The nanobody covers a patch of strands and neighbouring loops on its target, a cupin domain-containing protein from Bacillota. Every structure and binding change here is a computer's prediction, not an observation.

Target: MENEVQIKNFYEVELEDLNNCHNGVGVLKHKELFSGEEFKSGLRFMNYTILPPGTTIGDHKHENDEEIYVVLEGKGIMHLDGNSFEVKSGSVIRNKPYGTHGLVNTGDSDMRVLVFEVAI

Starting binder: QVQLQESGGGLVQPGGSLTLSCAASGYIDEKLAMGWFRQAPGKENEGVAAIYLGFGVTTYADSVKGRFTISRDNAKDTVYLRMNSLKPEDTAIYYCASGIFTLRKREGISYWGQGTQVTVSS

In silico complex, binder last:
């Protein structure tokens, strides 16, 4: 019956600890809202993630896929393909196929992001 | 146990330059952030600069942006703060820190140095 759920509110889901994401620093809060088995398209997942201040998603390389980050709240620095960019609420980041990226919360409150990935 | 040792402080004229060093002794997790905080007489302690993830991801307080540069020597487990165009307002005790922190959120700092005095006066 869970595979028939079409509506979720990520402010109301139970989050799980995610330690050292991609060899990053600290404990994030995380929930896979929809998994690849539930999609009929090339979508692999849709995740809601909270980064407390000073925590990171470690720098990591992608395969033949595109990954989108949507910053819902907070601010930080995104490392993209050897360059660093400030990101904040409303930022949308496209991580290109075979690209490398990481993220750090440089603010004084939780950073909240929505992340989804599409296989090519 | 890890100890952080600052060096390079001193007296300098306005407009001058100094470079602070912070060397770690003992084992330190290379994934932790490292950075600098300062305490001036009669003012609140403030974050100055931090370096994250070993990729040169850096942040700076607005008051020092463009004048100060933080960097890391991975081979020596040493962090530097190069301070140019120094002003009397930069006079403070500068402390090195390591942990899970931002310039405005210090609760996750695991290690502090002893501090080094920087005095900017004519």
């Amino acid at each position: 019956m869970e595979n028939e759920v079409q509506i979720k509110n990520f402010y109301e889901v139970e989050l799980e600890d995610l330690n050292n994401c991609h060899n990053g620093v600290g404990v994030l809060k995380h929930k896979e809202l929809f998994s690849g088995e539930e999609f009929k398209s090339g979508l692999r997942f849709m995740n809601y993630t909270i980064l407390p201040p000073g925590t990171t998603i470690g720098d990591h390389k992608h395969e033949n896929d595109e990954e989108i980050y949507v910053v819902l709240e907070g601010k930080g620095i995104m490392h993209l393909d050897g360059n660093s960019f400030e990101v904040k609420s409303g930022s949308v980041i496209r991580n290109k196929p075979y690209g490398t990226h990481g993220l750090v919360n440089t603010g004084d409150s939780d950073m909240r992001v929505l992340v989804f990935e599409v296989a090519i | 146990q890890v100890q952080l040792q600052e060096s390079g402080g001193g007296l300098v004229q306005p407009g001058g330059s100094l470079t602070l060093s912070c060397a770690a002794s003992g084992y330190i997790d290379e994934k932790l952030a490292m950075g600098w905080f300062r305490q001036a007489p009669g003012k609140e302690n403030e974050g100055v600069a931090a370096i994250y993830l070993g990729f040169g991801v850096t942040t700076y307080a607005d008051s020092v942006k463009g004048r100060f540069t933080i960097s890391r020597d991975n081979a020596k487990d040493t962090v530097y703060l190069r301070m140019n165009s120094l002003k009397p307002e930069d006079t403070a005790i500068y402390y090195c820190a390591s942990g899970i922190f931002t310039l405005r959120k210090r609760e996750g700092i695991s290690y502090w140095g002893q501090g080094t005095q920087v005095t900017v006066s004519s």

Numbering runs sequentially along each chain, without an antibody scheme. Swapped residues are the binder's, and those they touch are the target's. Each mutant is made from, and compared with, the best design so far.

Ile100 in CDR3 rests on Val25, Gly54 and Thr55, Arg104 forms a salt bridge with Asp108, and Leu53 in CDR2 has no steady partner. What happens to binding with isoleucine in place of Leu53, glycine in place of Ile100 and tyrosine in place of Arg104?

Result: It likely falls sharply. Gly100 only grazes the target, and Tyr104 lies against Gly107 and Asp108. Losing both hydrophobic bulk and a charge pair may explain it.

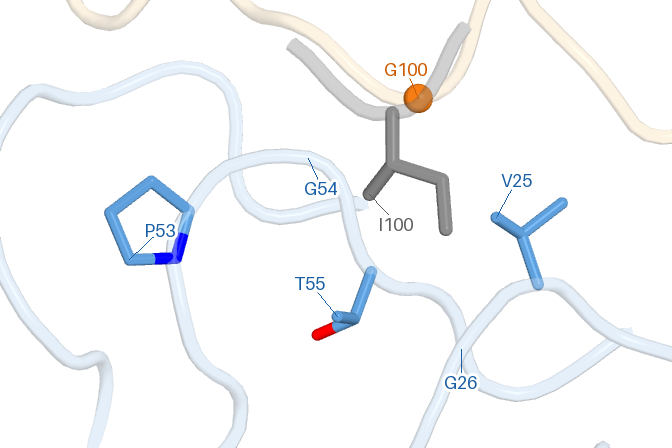
Glycine in place of Ile100 near target Val25 and Gly54, with the old side chain gray, the new residue orange and the target blue. In every panel, a dashed line is a polar contact in that particular model; a bond that most other predictions lack is treated as absent in the text.

Lys31 in CDR1 touches Asn23. Do arginine in place of Lys31 and lysine in place of Ile100 damage binding?

Result: They do; predicted binding suffers badly, and no reliable pose emerges. A charge probably sits poorly against hydrophobic Val25.

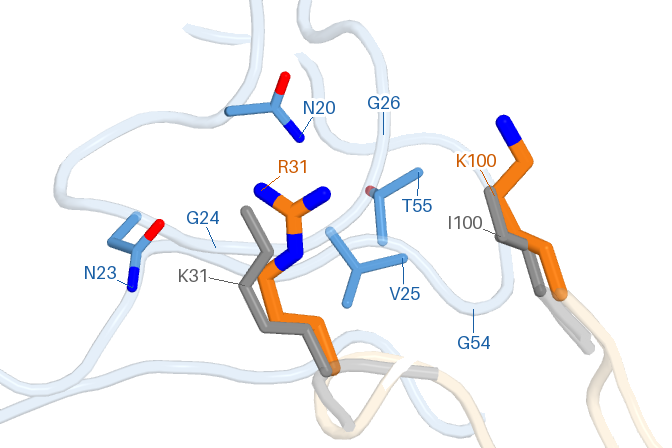
Arginine at 31 and lysine at 100, with target Asn23 and Val25.

Lys105 lies against the target's Pro53 and Asp108, while Glu107 has no steady partner. Do histidine in place of Arg104, threonine in place of Lys105 and aspartate in place of Glu107 bring stronger binding?

Result: No; predicted binding is about the same, so the starting design stays. His104 and Thr105 both still touch Asp108, suggesting the salt bridge is dispensable.

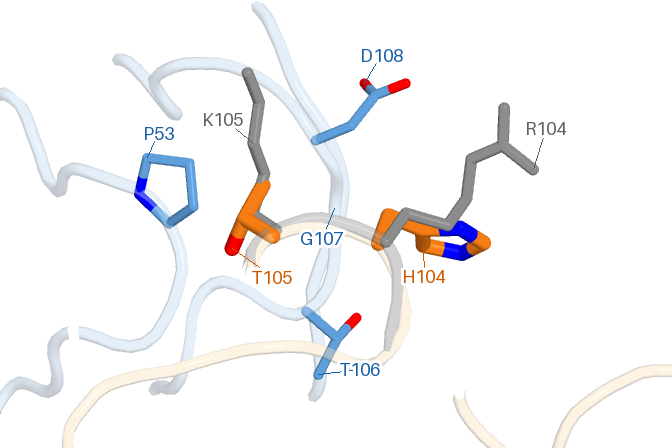
Histidine at 104 and threonine at 105, with target Pro53 and Asp108.

Thr102 touches the target's Pro53, Thr106 and Gly107, hydrogen-bonding to the Gly107 backbone. Do asparagine in place of Lys31, valine in place of Ile100 and serine in place of Thr102 weaken or strengthen the grip?

Result: They weaken it, in the prediction. Asn31 only brushes the target, Val100 holds just Val25, and Ser102 keeps its hydrogen bond but packs only against Thr106. Arg104 also nears the like-charged Lys75. No single swap can be blamed.

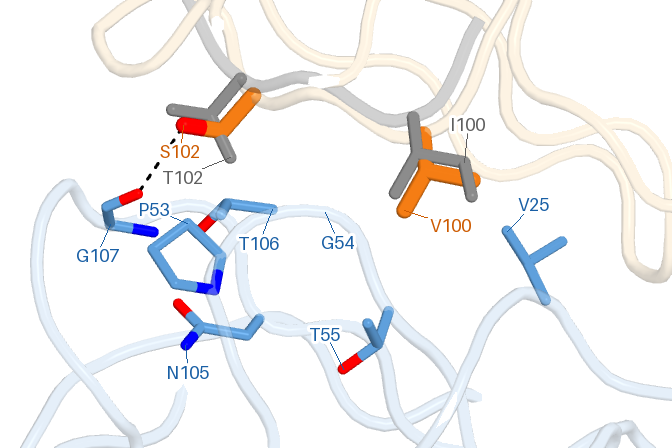
Serine at 102 and valine at 100, with target Val25, Thr106 and Gly107.

What happens with tyrosine in place of Thr102, beside Gly107, and arginine in place of Lys105, beside Asp108?

Result: Binding likely drops steeply, with no dependable placement. The ring may be too large for threonine's spot.

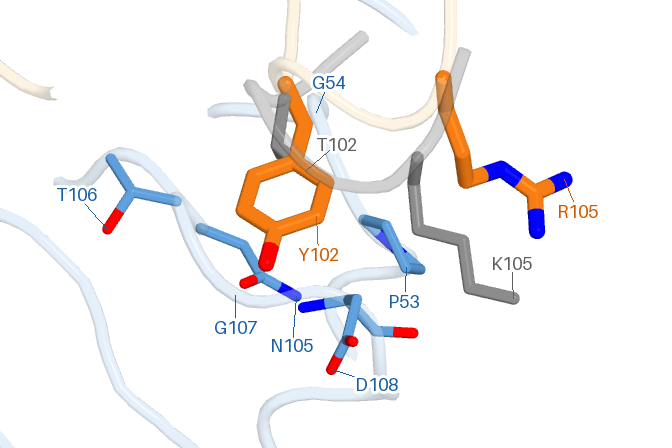
Tyrosine at 102 and arginine at 105, with target Gly107 and Asp108.

Phe101 only grazes Gly54. Do threonine in place of Phe101 and glutamine in place of Thr102 harm binding?

Result: They do; expected binding is far poorer and the pose uncertain. Glutamine may be too long to reproduce threonine's hydrogen bond.

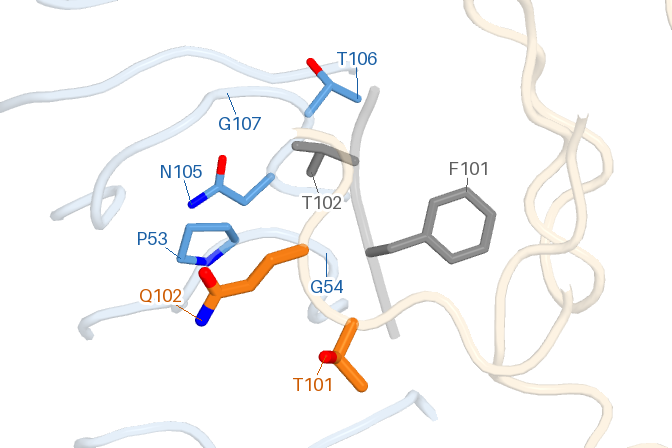
Glutamine at 102 and threonine at 101, overlaid on the earlier pose by target Gly54 and Gly107.

Neither Leu53 nor Arg106 in CDR3 touches the target steadily. Do proline in place of Leu53 and leucine in place of Arg106 bring stronger binding?

Result: Yes, stronger binding is predicted, and this mutant becomes the best design so far. The new proline meets Val25, while Leu106 makes no steady contact. Lys31 reaches Asn20, Tyr52 trades Thr106 for Gly54, Ile100 leaves Thr55, and Phe55 exchanges packing on Asp59 for a hydrogen bond from its own backbone. Proline may stiffen CDR2 in a useful shape, though neither swap is tested alone.

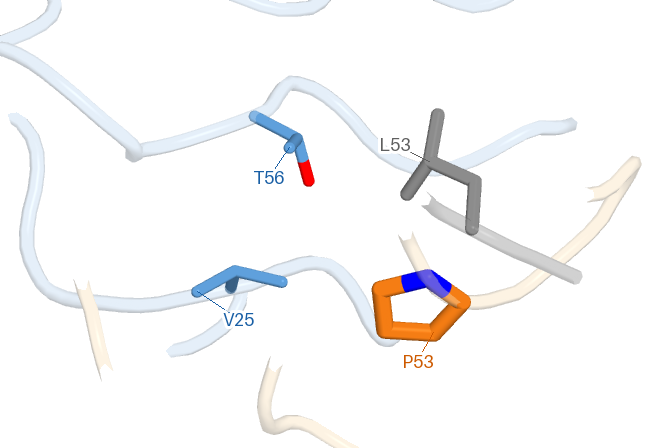
Proline in place of Leu53, with target Val25 and Thr56.

In CDR2, Tyr52 now touches Gly54 and Val104, Pro53 touches Val25, and Val57 touches Ile77 and Val104. Do proline in place of Tyr52, alanine in place of Pro53 and leucine in place of Val57 loosen or tighten the grip?

Result: They likely loosen it greatly, leaving no trustworthy pose. Changing three hydrophobic contacts together probably spoils the loop's fit.

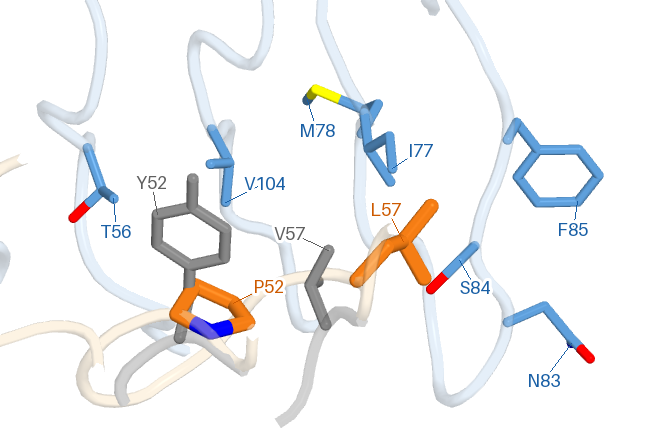
Leucine at 57 and proline at 52, overlaid on the earlier pose by target Ile77 and Val104.

Phe55 lies against His79 and Gly82, and Gly99 in CDR3 brushes Val25. What happens with histidine in place of Phe55 and glutamate in place of Gly99?

Result: Binding likely plunges, and the placement is unclear. Histidine is more polar than phenylalanine, and glutamate may crowd Val25.

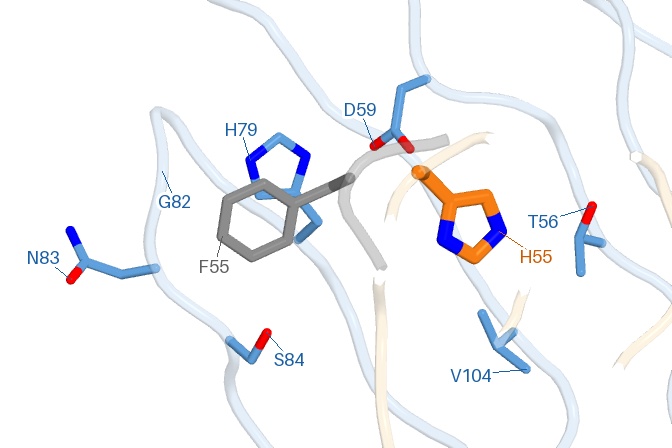
Histidine at 55, overlaid on the earlier pose by target Asp59 and His79.

Lys31 now touches Asn20 and Asn23. Do proline in place of Lys31, glutamate in place of Tyr52 and lysine in place of Phe55 damage binding?

Result: They do; modelled binding suffers severely, without a settled pose. Charged side chains probably cannot reproduce the two rings' packing.

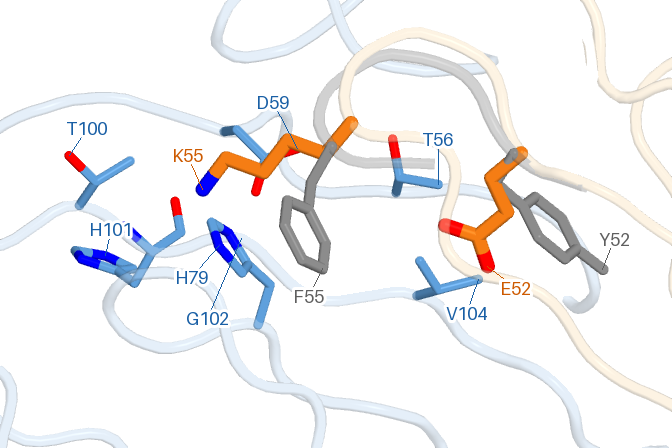
Lysine at 55 and glutamate at 52, overlaid on the earlier pose by target His79 and Val104.

Across the CDR2 contacts with Val104, His79 and Ile77, do valine in place of Tyr52, histidine in place of Phe55 and serine in place of Val57 improve binding?

Result: No, predicted binding weakens greatly, and the binder cannot be placed reliably. These smaller or more polar residues probably bury less hydrophobic surface.

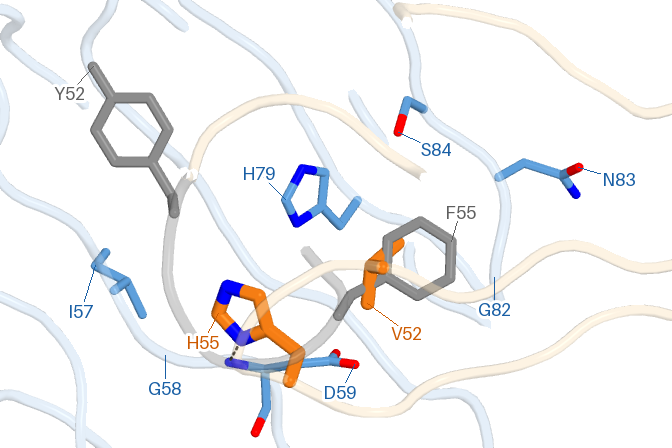
Histidine at 55 and valine at 52, with target Asp59 and His79.

Arg104 now simply rests against Asp108. Do alanine in place of Tyr52, methionine in place of Phe55 and methionine in place of Arg104 weaken or strengthen the grip?

Result: They are expected to weaken it greatly, and the pose is doubtful. Hydrophobic character may be insufficient without the rings' shape.

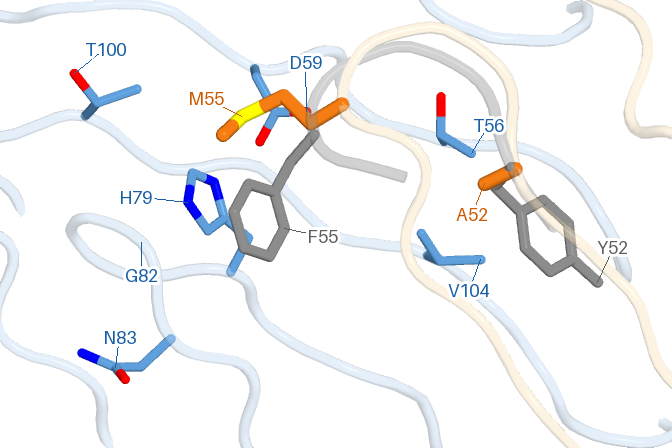
Methionine at 55 and alanine at 52, overlaid on the earlier pose by target His79 and Val104.

Thr102 still bonds to Gly107, and Lys105 still touches Asp108. What happens with asparagine in place of Lys31, tyrosine in place of Thr102 and arginine in place of Lys105?

Result: Binding likely falls a long way. Asn31 keeps lysine's partners, but Tyr102 bonds to Asp108 instead of Gly107, and Arg105 has no steady contact. The ring may displace its neighbour.

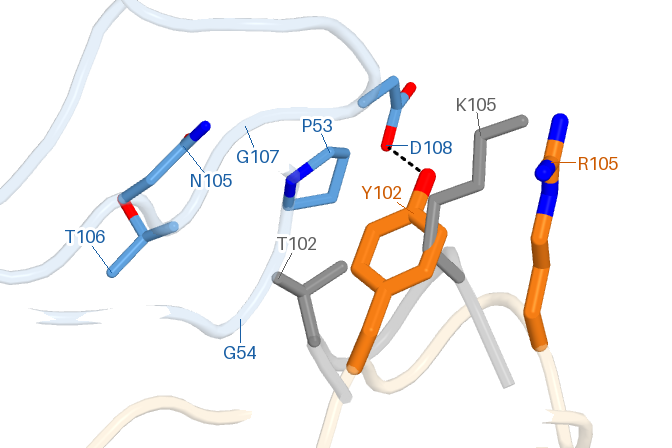
Tyrosine at 102 and arginine at 105, with target Pro53 and Asp108.

At the contacts with Val104, His79 and Gly107, do phenylalanine in place of Tyr52, methionine in place of Phe55 and valine in place of Thr102 hurt binding?

Result: They do; computed binding is much worse, with no convincing pose. The swaps are mild, but they remove a ring and two hydroxyls, including the one likely bonded to Gly107.

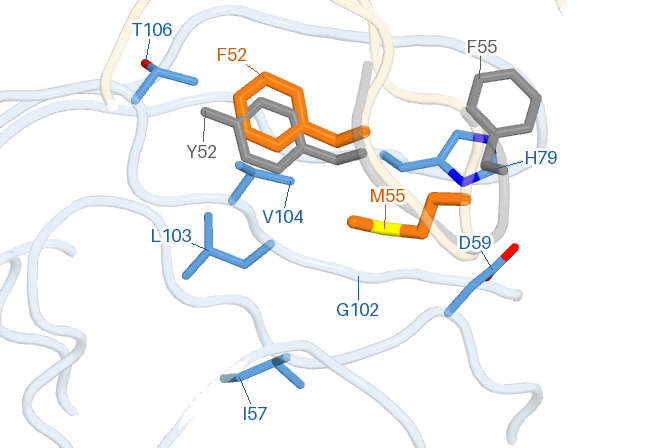
Methionine at 55 and phenylalanine at 52, with target His79 and Val104.

Phe55 rests on His79, and Ile100 on Val25. Do glutamine in place of Phe55 and asparagine in place of Ile100 bring stronger binding?

Result: No, predicted binding is far weaker and the placement unresolved. Polar amides probably suit neither packing site.

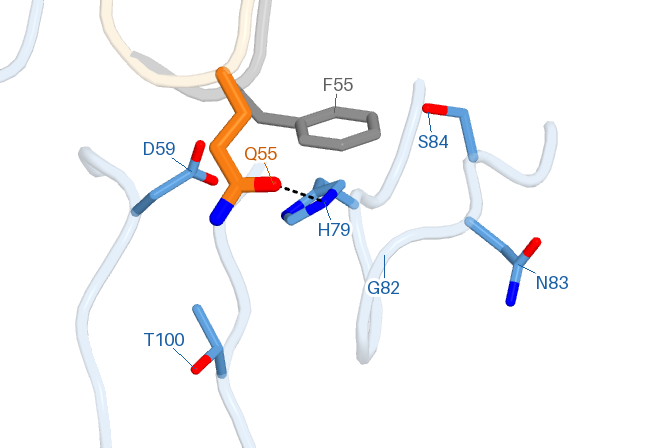
Glutamine at 55, with target Asp59, His79 and Gly82.

Tyr52 and, faintly, Phe101 touch Gly54, while Arg104 touches Asp108. Do lysine in place of Tyr52, tryptophan in place of Phe101 and tyrosine in place of Arg104 loosen or tighten the grip?

Result: They likely loosen it drastically, and no clear pose appears. Lysine may bring an unpaired charge against Val104.

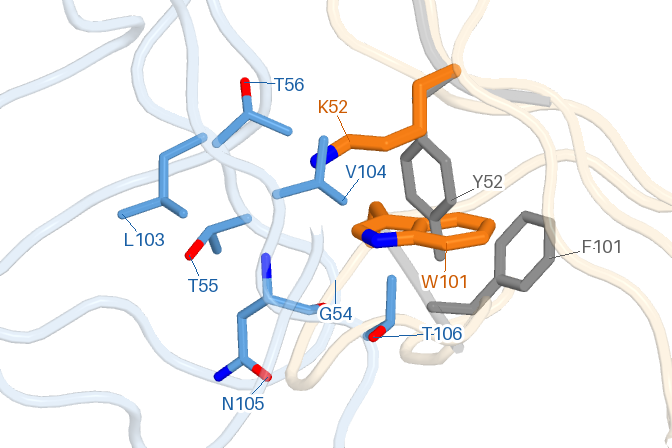
Lysine at 52 and tryptophan at 101, overlaid on the earlier pose by target Gly54 and Val104.

What happens with leucine in place of Lys31, beside Asn20 and Asn23, and alanine in place of Pro53, beside Val25?

Result: Binding likely goes down. Leu31 only skims the target, and Ala53 loses Val25. Tyr52 and Ile100 return to their starting contacts with Thr106 and Thr55, hinting that proline shaped the newer fit.

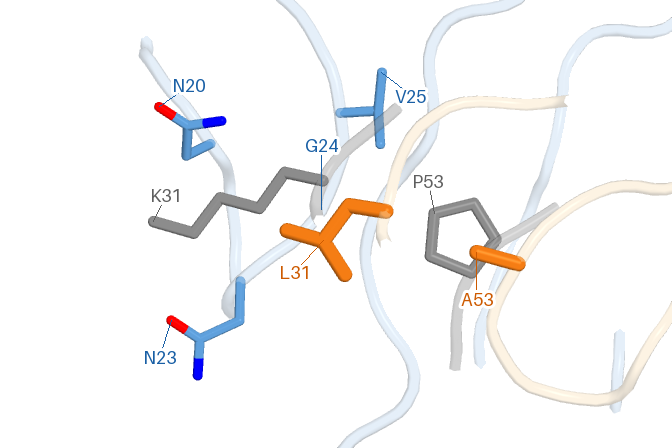
Leucine at 31 and alanine at 53, with target Asn20, Asn23 and Val25.

Ile100 touches Val25, Thr102 bonds to Gly107, and Lys105 meets the target's Pro53 and Asp108. Do valine in place of Ile100, serine in place of Thr102 and arginine in place of Lys105 damage binding?

Result: They don't; predicted binding improves, and all three are kept. Val100 adds Gly26, Ser102 preserves the hydrogen bond, and Arg105 gains one to the Asp108 backbone. The valine and serine fared worse earlier, alongside Asn31 and without the CDR2 proline, so context seems to matter. A small residue at 102 may leave arginine room that tyrosine did not.

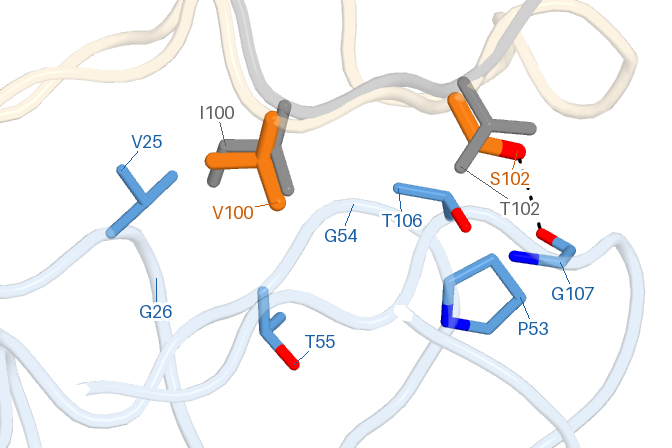
Serine at 102 and valine at 100, with target Val25, Gly26 and Gly107.

This last mutant is the best overall, with a confidently modelled interface and far better predicted binding than the start. It carries Pro53, Val100, Ser102, Arg105 and Leu106.

Final binder: QVQLQESGGGLVQPGGSLTLSCAASGYIDEKLAMGWFRQAPGKENEGVAAIYPGFGVTTYADSVKGRFTISRDNAKDTVYLRMNSLKPEDTAIYYCASGVFSLRRLEGISYWGQGTQVTVSS

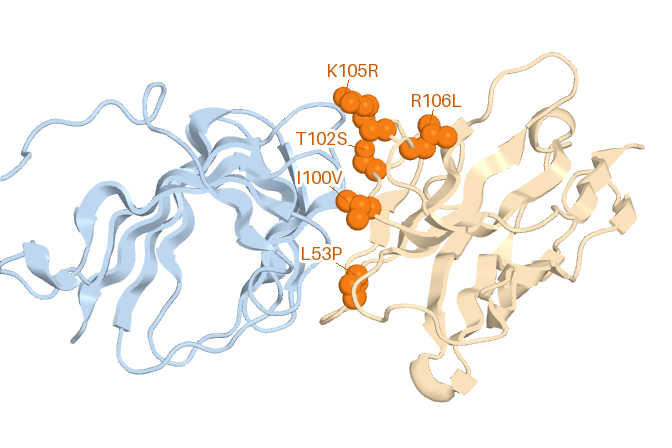
The final complex, target pale blue and binder pale orange, with changed side chains as orange spheres.

What does this target want from a binder? The predictions favor a hydrophobic CDR2: Tyr52 against the target's Gly54 and Val104, Pro53 against Val25, Phe55 against His79 and Val57 against Ile77. In CDR3 they favor a branched hydrophobic residue at 100 for Val25, a small hydroxyl side chain at 102 for the Gly107 backbone and, alongside serine there, arginine at 105 for Asp108. Lys31 is worth keeping beside the target's Asn20 and Asn23. Binder position 104 seems more tolerant, and its arginine ends up near the target's like-charged Lys75.

The predictions argue against replacing Tyr52 or Phe55, putting glycine or a polar residue at 100, or enlarging 102. Since every mutant combines swaps, these preferences are inferences.